User: An exposed-looking tryptophan, a few places along from a lysine and a proline, marks this site on the Polaribacter CRISPR-associated protein Csx20. The binder is an antibody Fv, numbered sequentially along each chain.

The target, possibly a single domain: MKKKVFVLFSHNLVEDQIVELKTTYKVTDIVRLPVELQNLWGNIPPEPKDIVAIIAPIKKWLIAEASISDFVIVQGDFGVTFNIINWCLEQDFIPIYATSKRVHEEEYLPDGSIKISKNFKHVQFRKYQK

The starting Fv: VH: EVQLQESGPSLVKPSQTLSLTCSVTGDSVSRYRWSWIRKFPGNKLEYMGYINGRGRTEYHPSLKSRISITRDTSKNQYYLQLNSVTTEDTATYYCASQRNDVWGAGTTVTVSS VL: DIVLTQSPATLSVTPGDSVSLSCRASQSVQMFLHWYQQKSHESPRLLIKYASQLLSGIPSRFSGSGSGTDFTLSINSVETEDFGMYFCQQLYDFPFTFGGGTKLEIK

Predicted starting complex, target first:
Amino acid sequence: MKKKVFVLFSHNLVEDQIVELKTTYKVTDIVRLPVELQNLWGNIPPEPKDIVAIIAPIKKWLIAEASISDFVIVQGDFGVTFNIINWCLEQDFIPIYATSKRVHEEEYLPDGSIKISKNFKHVQFRKYQK
Amino acid sequence: EVQLQESGPSLVKPSQTLSLTCSVTGDSVSRYRWSWIRKFPGNKLEYMGYINGRGRTEYHPSLKSRISITRDTSKNQYYLQLNSVTTEDTATYYCASQRNDVWGAGTTVTVSS
Amino acid sequence: DIVLTQSPATLSVTPGDSVSLSCRASQSVQMFLHWYQQKSHESPRLLIKYASQLLSGIPSRFSGSGSGTDFTLSINSVETEDFGMYFCQQLYDFPFTFGGGTKLEIK
């Protein structure tokens, strides 16, 4: 049985994330939002009090493209994420999210100084739990 | 890969019931939304209705009183039943997958005395 | 029901010409508009999903544009295998209606 993952995420997936989806989750297809819906996901307007009509096109797309037991990565606006997680569970979709940890990296520059940066490394995908 | 094949009669008399079968291979009929679509003489397409992975159906309002779409998960098939047919139901009938990206070959049904 | 009006009904062209086919919806369908090709004695073939997404295996001479109520299917440099019927379908609200079609034929 071939499973897909649908990506409601504000970032491009990195290699570690792609590897985990294909190896641990046995996903055969990683499906991104259409450009119009990706723009919506990244730019949820803050002014409206009601988000239901605003995110309806994303749900229409998932209903059209996803099957029972497919995965959906859901990470974005807190209110929209909460709504879509609950809706995914009602549709028998499997909502998941990425976890990361902060990593400190040091770089020695040609002038002898040290550049310290903080990066985030992927750890795993985790199912949303009730 | 998913494949669809229609089967059923090519000739039905007026007032009778049209019954068609769509055989699905390559995936489970219980996972997806499956459609019946027909094409009339004159190249007009009509979306008749669907059955989803939970067995829920939605039918075109003009057909609601006489259409039934059902499935048999053990045979991996879904069905169209259209009651009280008239000559206006003469068409080529297609089954199609959830995304309308896979269609059966179609079966032509003539309603005639 | 959302009505889709396709124009022209027939388009006669010579191979190599570039063409545009119109689909107009009676109300906004946002980006939920598909395009199909149907040749004689064949099933409909999905070309474009969601107004502009070209399906894998469809030649790049096909493209789609538009949103809301006005949609266009473009074929750059028509080839002999492109002649046939073209239909639009909206998937915004049930019933998921089709347009009346455009016949692309050789001049």

How do they meet?

Model: The light chain covers the target helix carrying P57, K60, W61 and E65, plus nearby P34 and L37. The heavy chain reaches the following loop, the N-terminus and E90 to D92. All structures and binding effects here are computed, with no experimental test.

User: What does light F32→Y do in the first trial?

Model: Light F32, in CDR-L1, rests against target P57, K60 and W61. Tyrosine ranks far worse, leaving no reliable placement for the antibody. The added hydroxyl may not fit this snug, largely nonpolar spot.

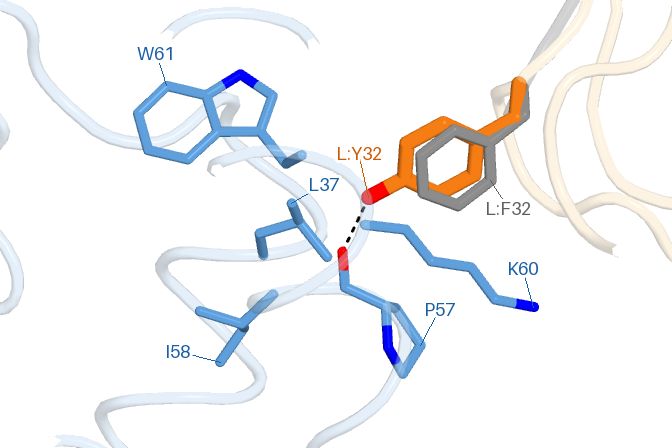
Light F32→Y near target P57, K60 and W61, with the old side chain gray, the new orange and the target blue. Throughout, dashed lines are the polar contacts of just the one model drawn; the description keeps to bonds found in a majority of the models.

User: And heavy R31→M?

Model: This CDR-H1 arginine touches target M1, hydrogen-bonds to the K2 and I68 backbones and forms a salt bridge with D70. The mutation is computed to be unfavorable. Methionine bonds to S67 and I68 only through its backbone, so losing arginine's charged, hydrogen-bonding tip probably explains the drop.

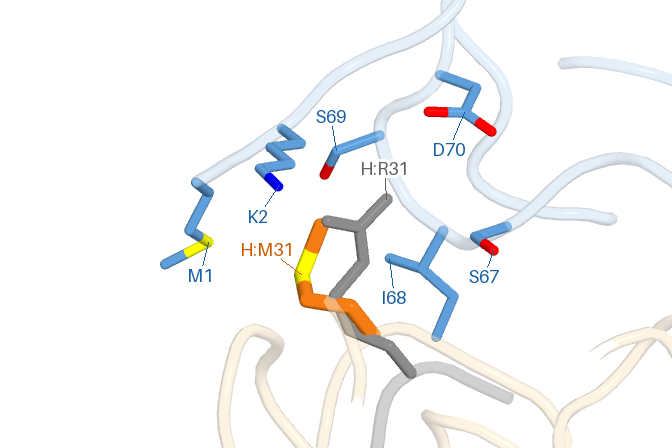
Heavy R31→M beside target M1, K2, I68 and D70.

User: What about light M31→I?

Model: Light M31, in CDR-L1, lies against target P34 and L37. Isoleucine ranks better and joins the best design so far. It keeps those contacts and adds E36, while light Y50 reaches P34, though heavy R99 loses its salt bridge to E65. A stiffer, branched side chain may sit more neatly on this patch.

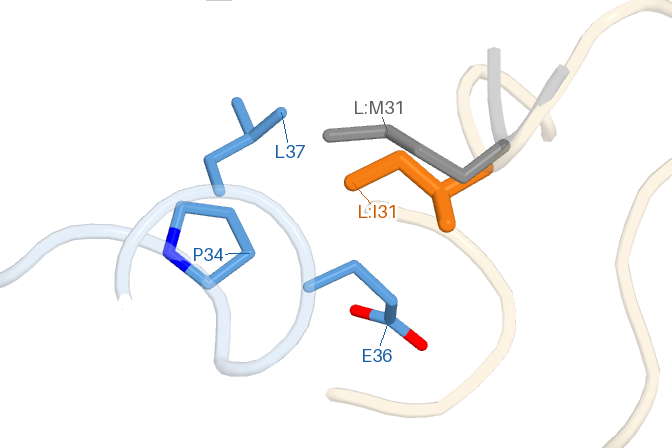
Light M31→I with target P34, E36 and L37.

User: How do heavy Q98→L and light F32→W fare together?

Model: Heavy Q98, in CDR-H3, hydrogen-bonds to the backbone of target A64 and A66, and light F32 sits on P57, K60 and W61. The pair is predicted to be very harmful, and the binding arrangement becomes uncertain. Leucine's side chain cannot make those bonds and tryptophan may be too bulky, but their effects cannot be separated.

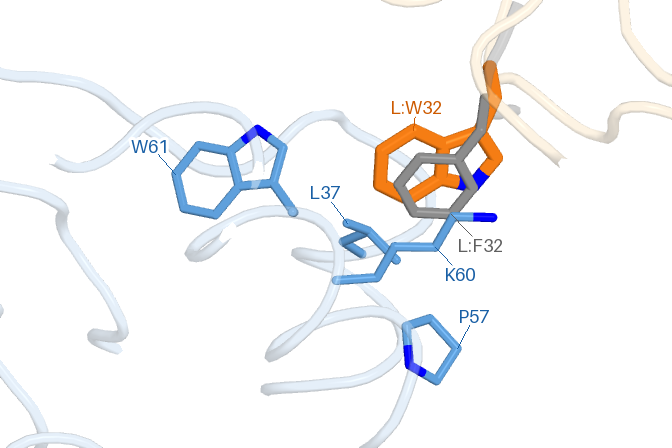
Light F32→W near target L37, P57, K60 and W61.

User: And light F32→R alone?

Model: This removes the ring lying on target P57, K60 and W61. It ranks far worse, with no dependable model of the complex. A positive charge may be unwelcome beside K60, though the tyrosine result suggests that phenylalanine's particular fit matters too.

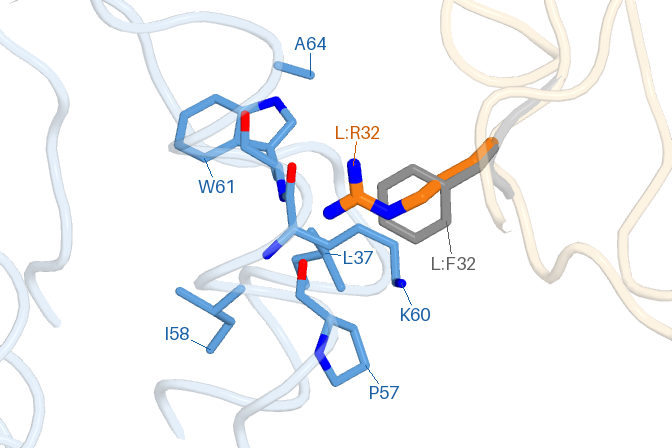
Light F32→R overlaid on the earlier design's pose, near target P57, K60 and W61.

User: What happens with heavy Y32→T and heavy R54→N?

Model: Heavy Y32, in CDR-H1, touches target S67. Heavy R54, in CDR-H2, bonds to the E90 backbone and pairs with D92. Together the mutations are predicted to be harmless but no gain, and neither is kept. Threonine still meets S67, while asparagine only grazes I68. Light Y50 leaves P34, but heavy R99 gains hydrogen bonds to S67 and the E65 backbone, perhaps offsetting the losses.

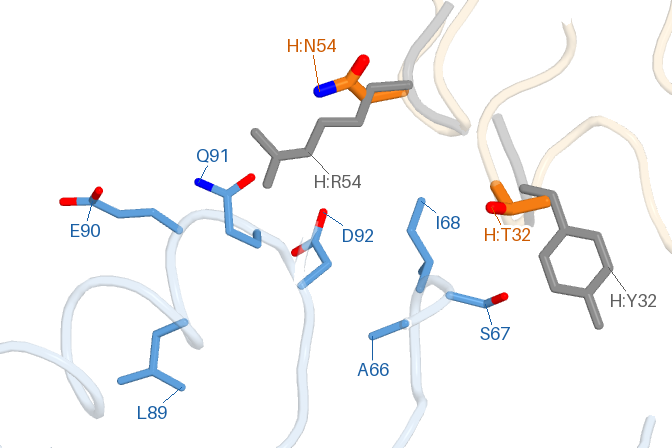
Heavy R54→N and Y32→T around target S67, I68, E90 and D92.

User: And heavy R54→Q with light L91→I?

Model: Heavy R54 engages target E90 and D92, while light L91, in CDR-L3, only brushes K60. The combination is computed to be favorable, and both carry forward. Glutamine keeps the E90 backbone bond, hydrogen-bonds to D92 and leans on Q91, apparently reaching where the shorter asparagine does not. Light I91 just skims A64, and heavy R99 regains its salt bridge and backbone bond with E65. Neither mutation can take sole credit.

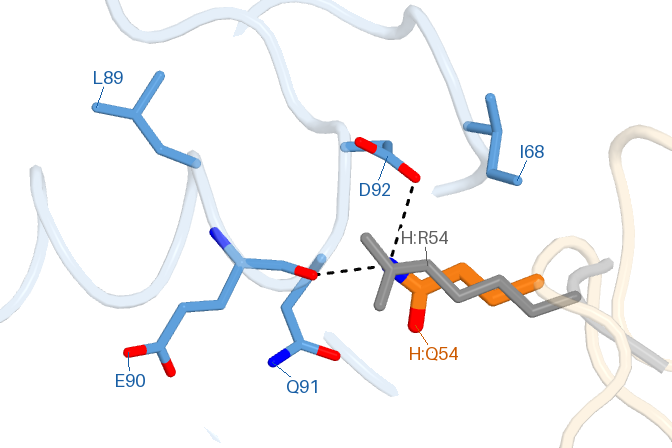
Heavy R54→Q beside target E90, Q91 and D92.

User: How about heavy Y32→H?

Model: The tyrosine rests on target S67 without a hydrogen bond. Histidine is predicted to be helpful and enters the best design so far. It keeps the contact and adds a hydrogen bond to S67, while heavy Q54 settles against I68. A smaller ring with polar nitrogens plausibly suits serine better.

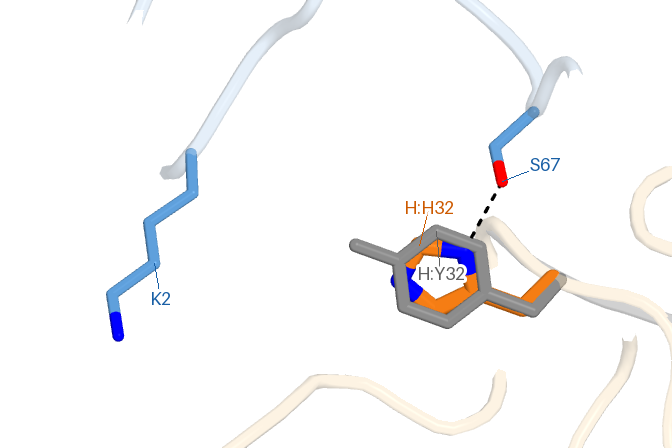
Heavy Y32→H near target K2 and S67.

User: What does light D93→R do?

Model: Light D93, in CDR-L3, forms a salt bridge with target K60. Reversing the charge is computed to be strongly unfavorable. No trustworthy pose emerges, possibly because arginine and lysine repel each other.

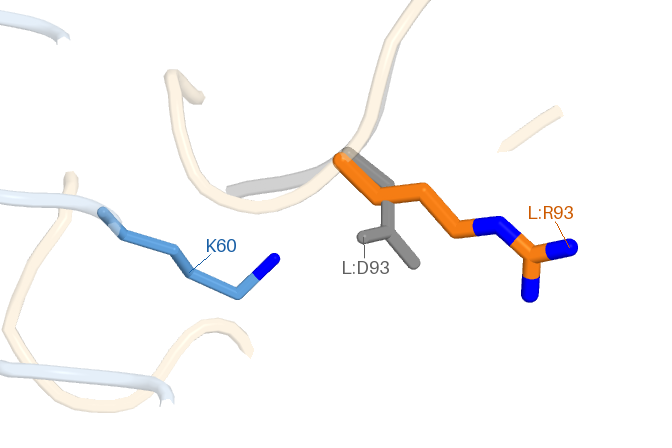
Light D93→R overlaid on the earlier design's pose, beside target K60.

User: And heavy H32→Y with heavy Q98→T?

Model: Heavy H32 bonds to target S67. Heavy Q98 touches A64 and hydrogen-bonds to S67 and the backbones of I63, A64 and A66. This trial ranks far worse. Tyrosine touches S67 without bonding, as heavy R31 now does, and threonine makes no lasting contact. It is probably too short to reach the backbone at the helix end, but undoing the helpful histidine likely shares the blame.

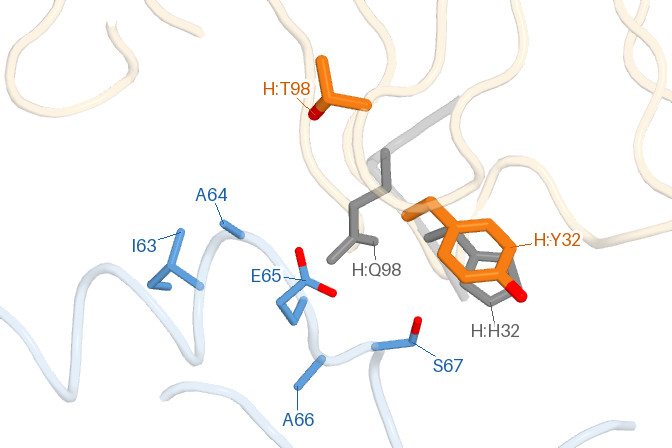
Heavy Q98→T and H32→Y around target I63, A64, A66 and S67.

User: What about heavy R31→Y with light Y92→E?

Model: Heavy R31 engages target M1, K2, I68 and D70. Light Y92, in CDR-L3, lies against K60 and bonds to it through its backbone. The predicted effect is very harmful. Heavy Y31 touches M1 and I68 but loses K2 and D70. Light E92 keeps the K60 contacts and adds a salt bridge, while light D93 loses its own. The methionine trial makes arginine's loss a likely cause, though glutamate may contribute.

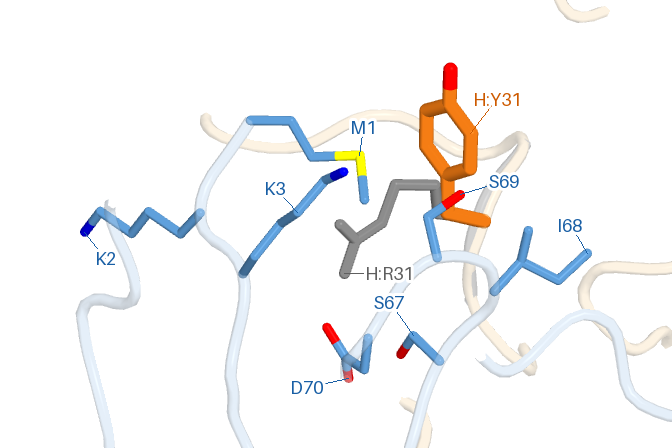
Heavy R31→Y near target M1, K2, I68 and D70.

User: And light D93→S?

Model: This removes the aspartate paired with target K60. The design ranks about the same, and the mutation is not kept. Serine has no stable contact, so the salt bridge seems dispensable. Arginine's penalty here therefore probably comes from its charge or bulk.

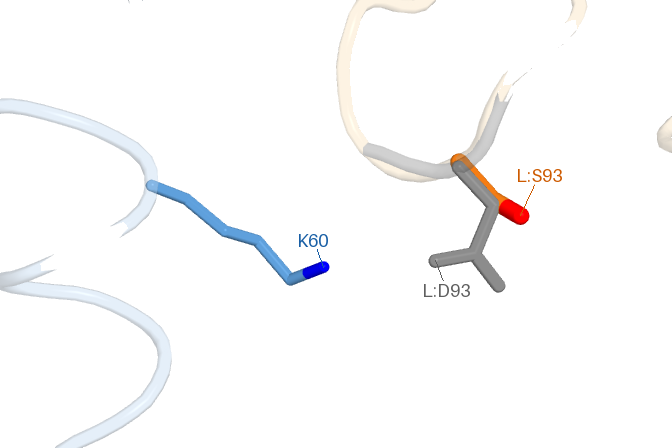
Light D93→S beside target K60.

User: How does heavy G53→L fare?

Model: This CDR-H2 glycine hardly reaches target I68. Leucine ranks worse. It nestles against I68 and F93, and heavy R99 gains a bond to S67, but heavy Q54 loses I68, E90 and Q91. The added bulk seems to displace a useful neighbor.

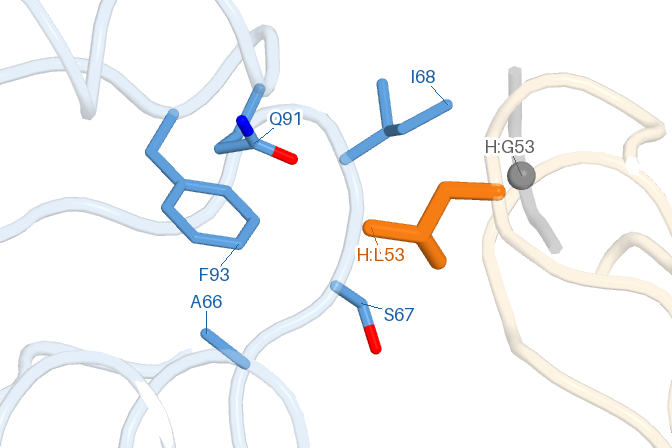
Heavy G53→L among target I68, Q91 and F93.

User: What about light Y92→N alone?

Model: The tyrosine lies along target K60 and bonds to it through its backbone. The mutation is computed to be neutral and is left behind. Asparagine keeps the backbone bond and trades ring packing for a side-chain hydrogen bond, apparently an even exchange.

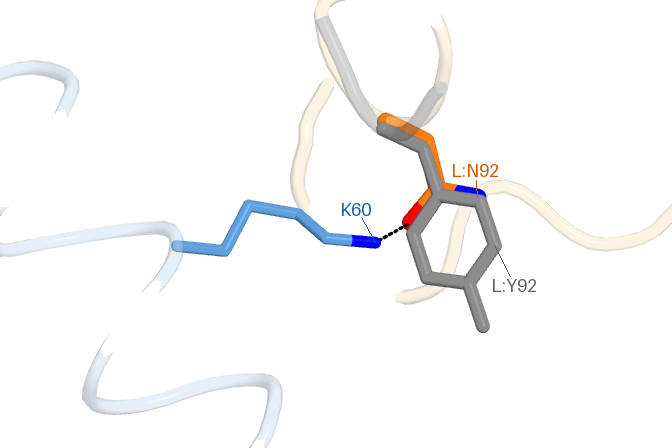
Light Y92→N beside target K60.

User: And heavy R99→Q?

Model: This CDR-H3 arginine touches target E65 and bonds to its backbone, but sits near the like-charged K4. Glutamine ranks no better or worse, so arginine stays. The backbone bond survives, and relief from repulsion may balance the lost packing.

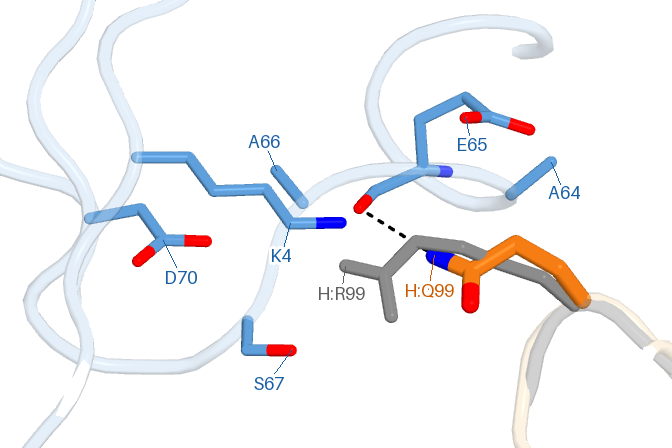
Heavy R99→Q near target K4 and E65.

User: Which design is best overall?

Model: The one carrying heavy Y32→H and R54→Q with light M31→I and L91→I. It ranks far better than the start, with a confidently predicted interface.

Its sequence: VH: EVQLQESGPSLVKPSQTLSLTCSVTGDSVSRHRWSWIRKFPGNKLEYMGYINGQGRTEYHPSLKSRISITRDTSKNQYYLQLNSVTTEDTATYYCASQRNDVWGAGTTVTVSS VL: DIVLTQSPATLSVTPGDSVSLSCRASQSVQIFLHWYQQKSHESPRLLIKYASQLLSGIPSRFSGSGSGTDFTLSINSVETEDFGMYFCQQIYDFPFTFGGGTKLEIK

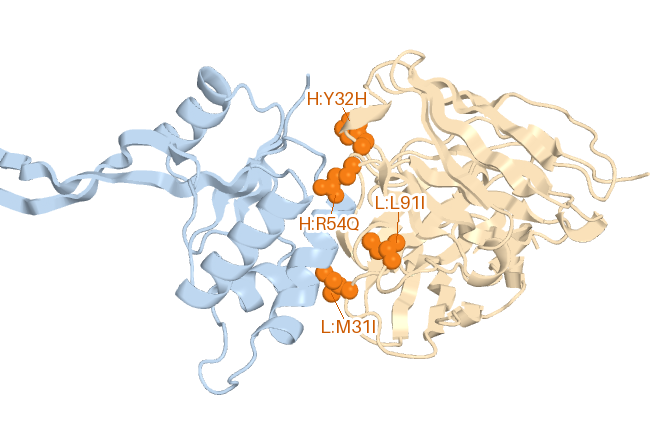
The final complex, with the target pale blue, the binder pale orange and the changed side chains as orange spheres.

User: What does this target want from a binder?

Model: The predictions favor phenylalanine at light 32 against target P57, K60 and W61, and a branched nonpolar residue at light 31 on P34 and L37. Light K49 and Y50 hold E65, though no trial varies them.

They favor polar reach from the heavy chain: arginine at 31 for D70 and nearby backbone, and histidine at 32 for S67. Glutamines at heavy 98, for the helix end, and heavy 54, for E90 to D92, also look suitable, although both are changed only in paired trials.

Light 92, light 93 and heavy 99 each tolerate a neutral polar replacement. The predictions argue against arginine near K60, larger rings at light 32, bulk at heavy 53 and giving up heavy R31's charged tip.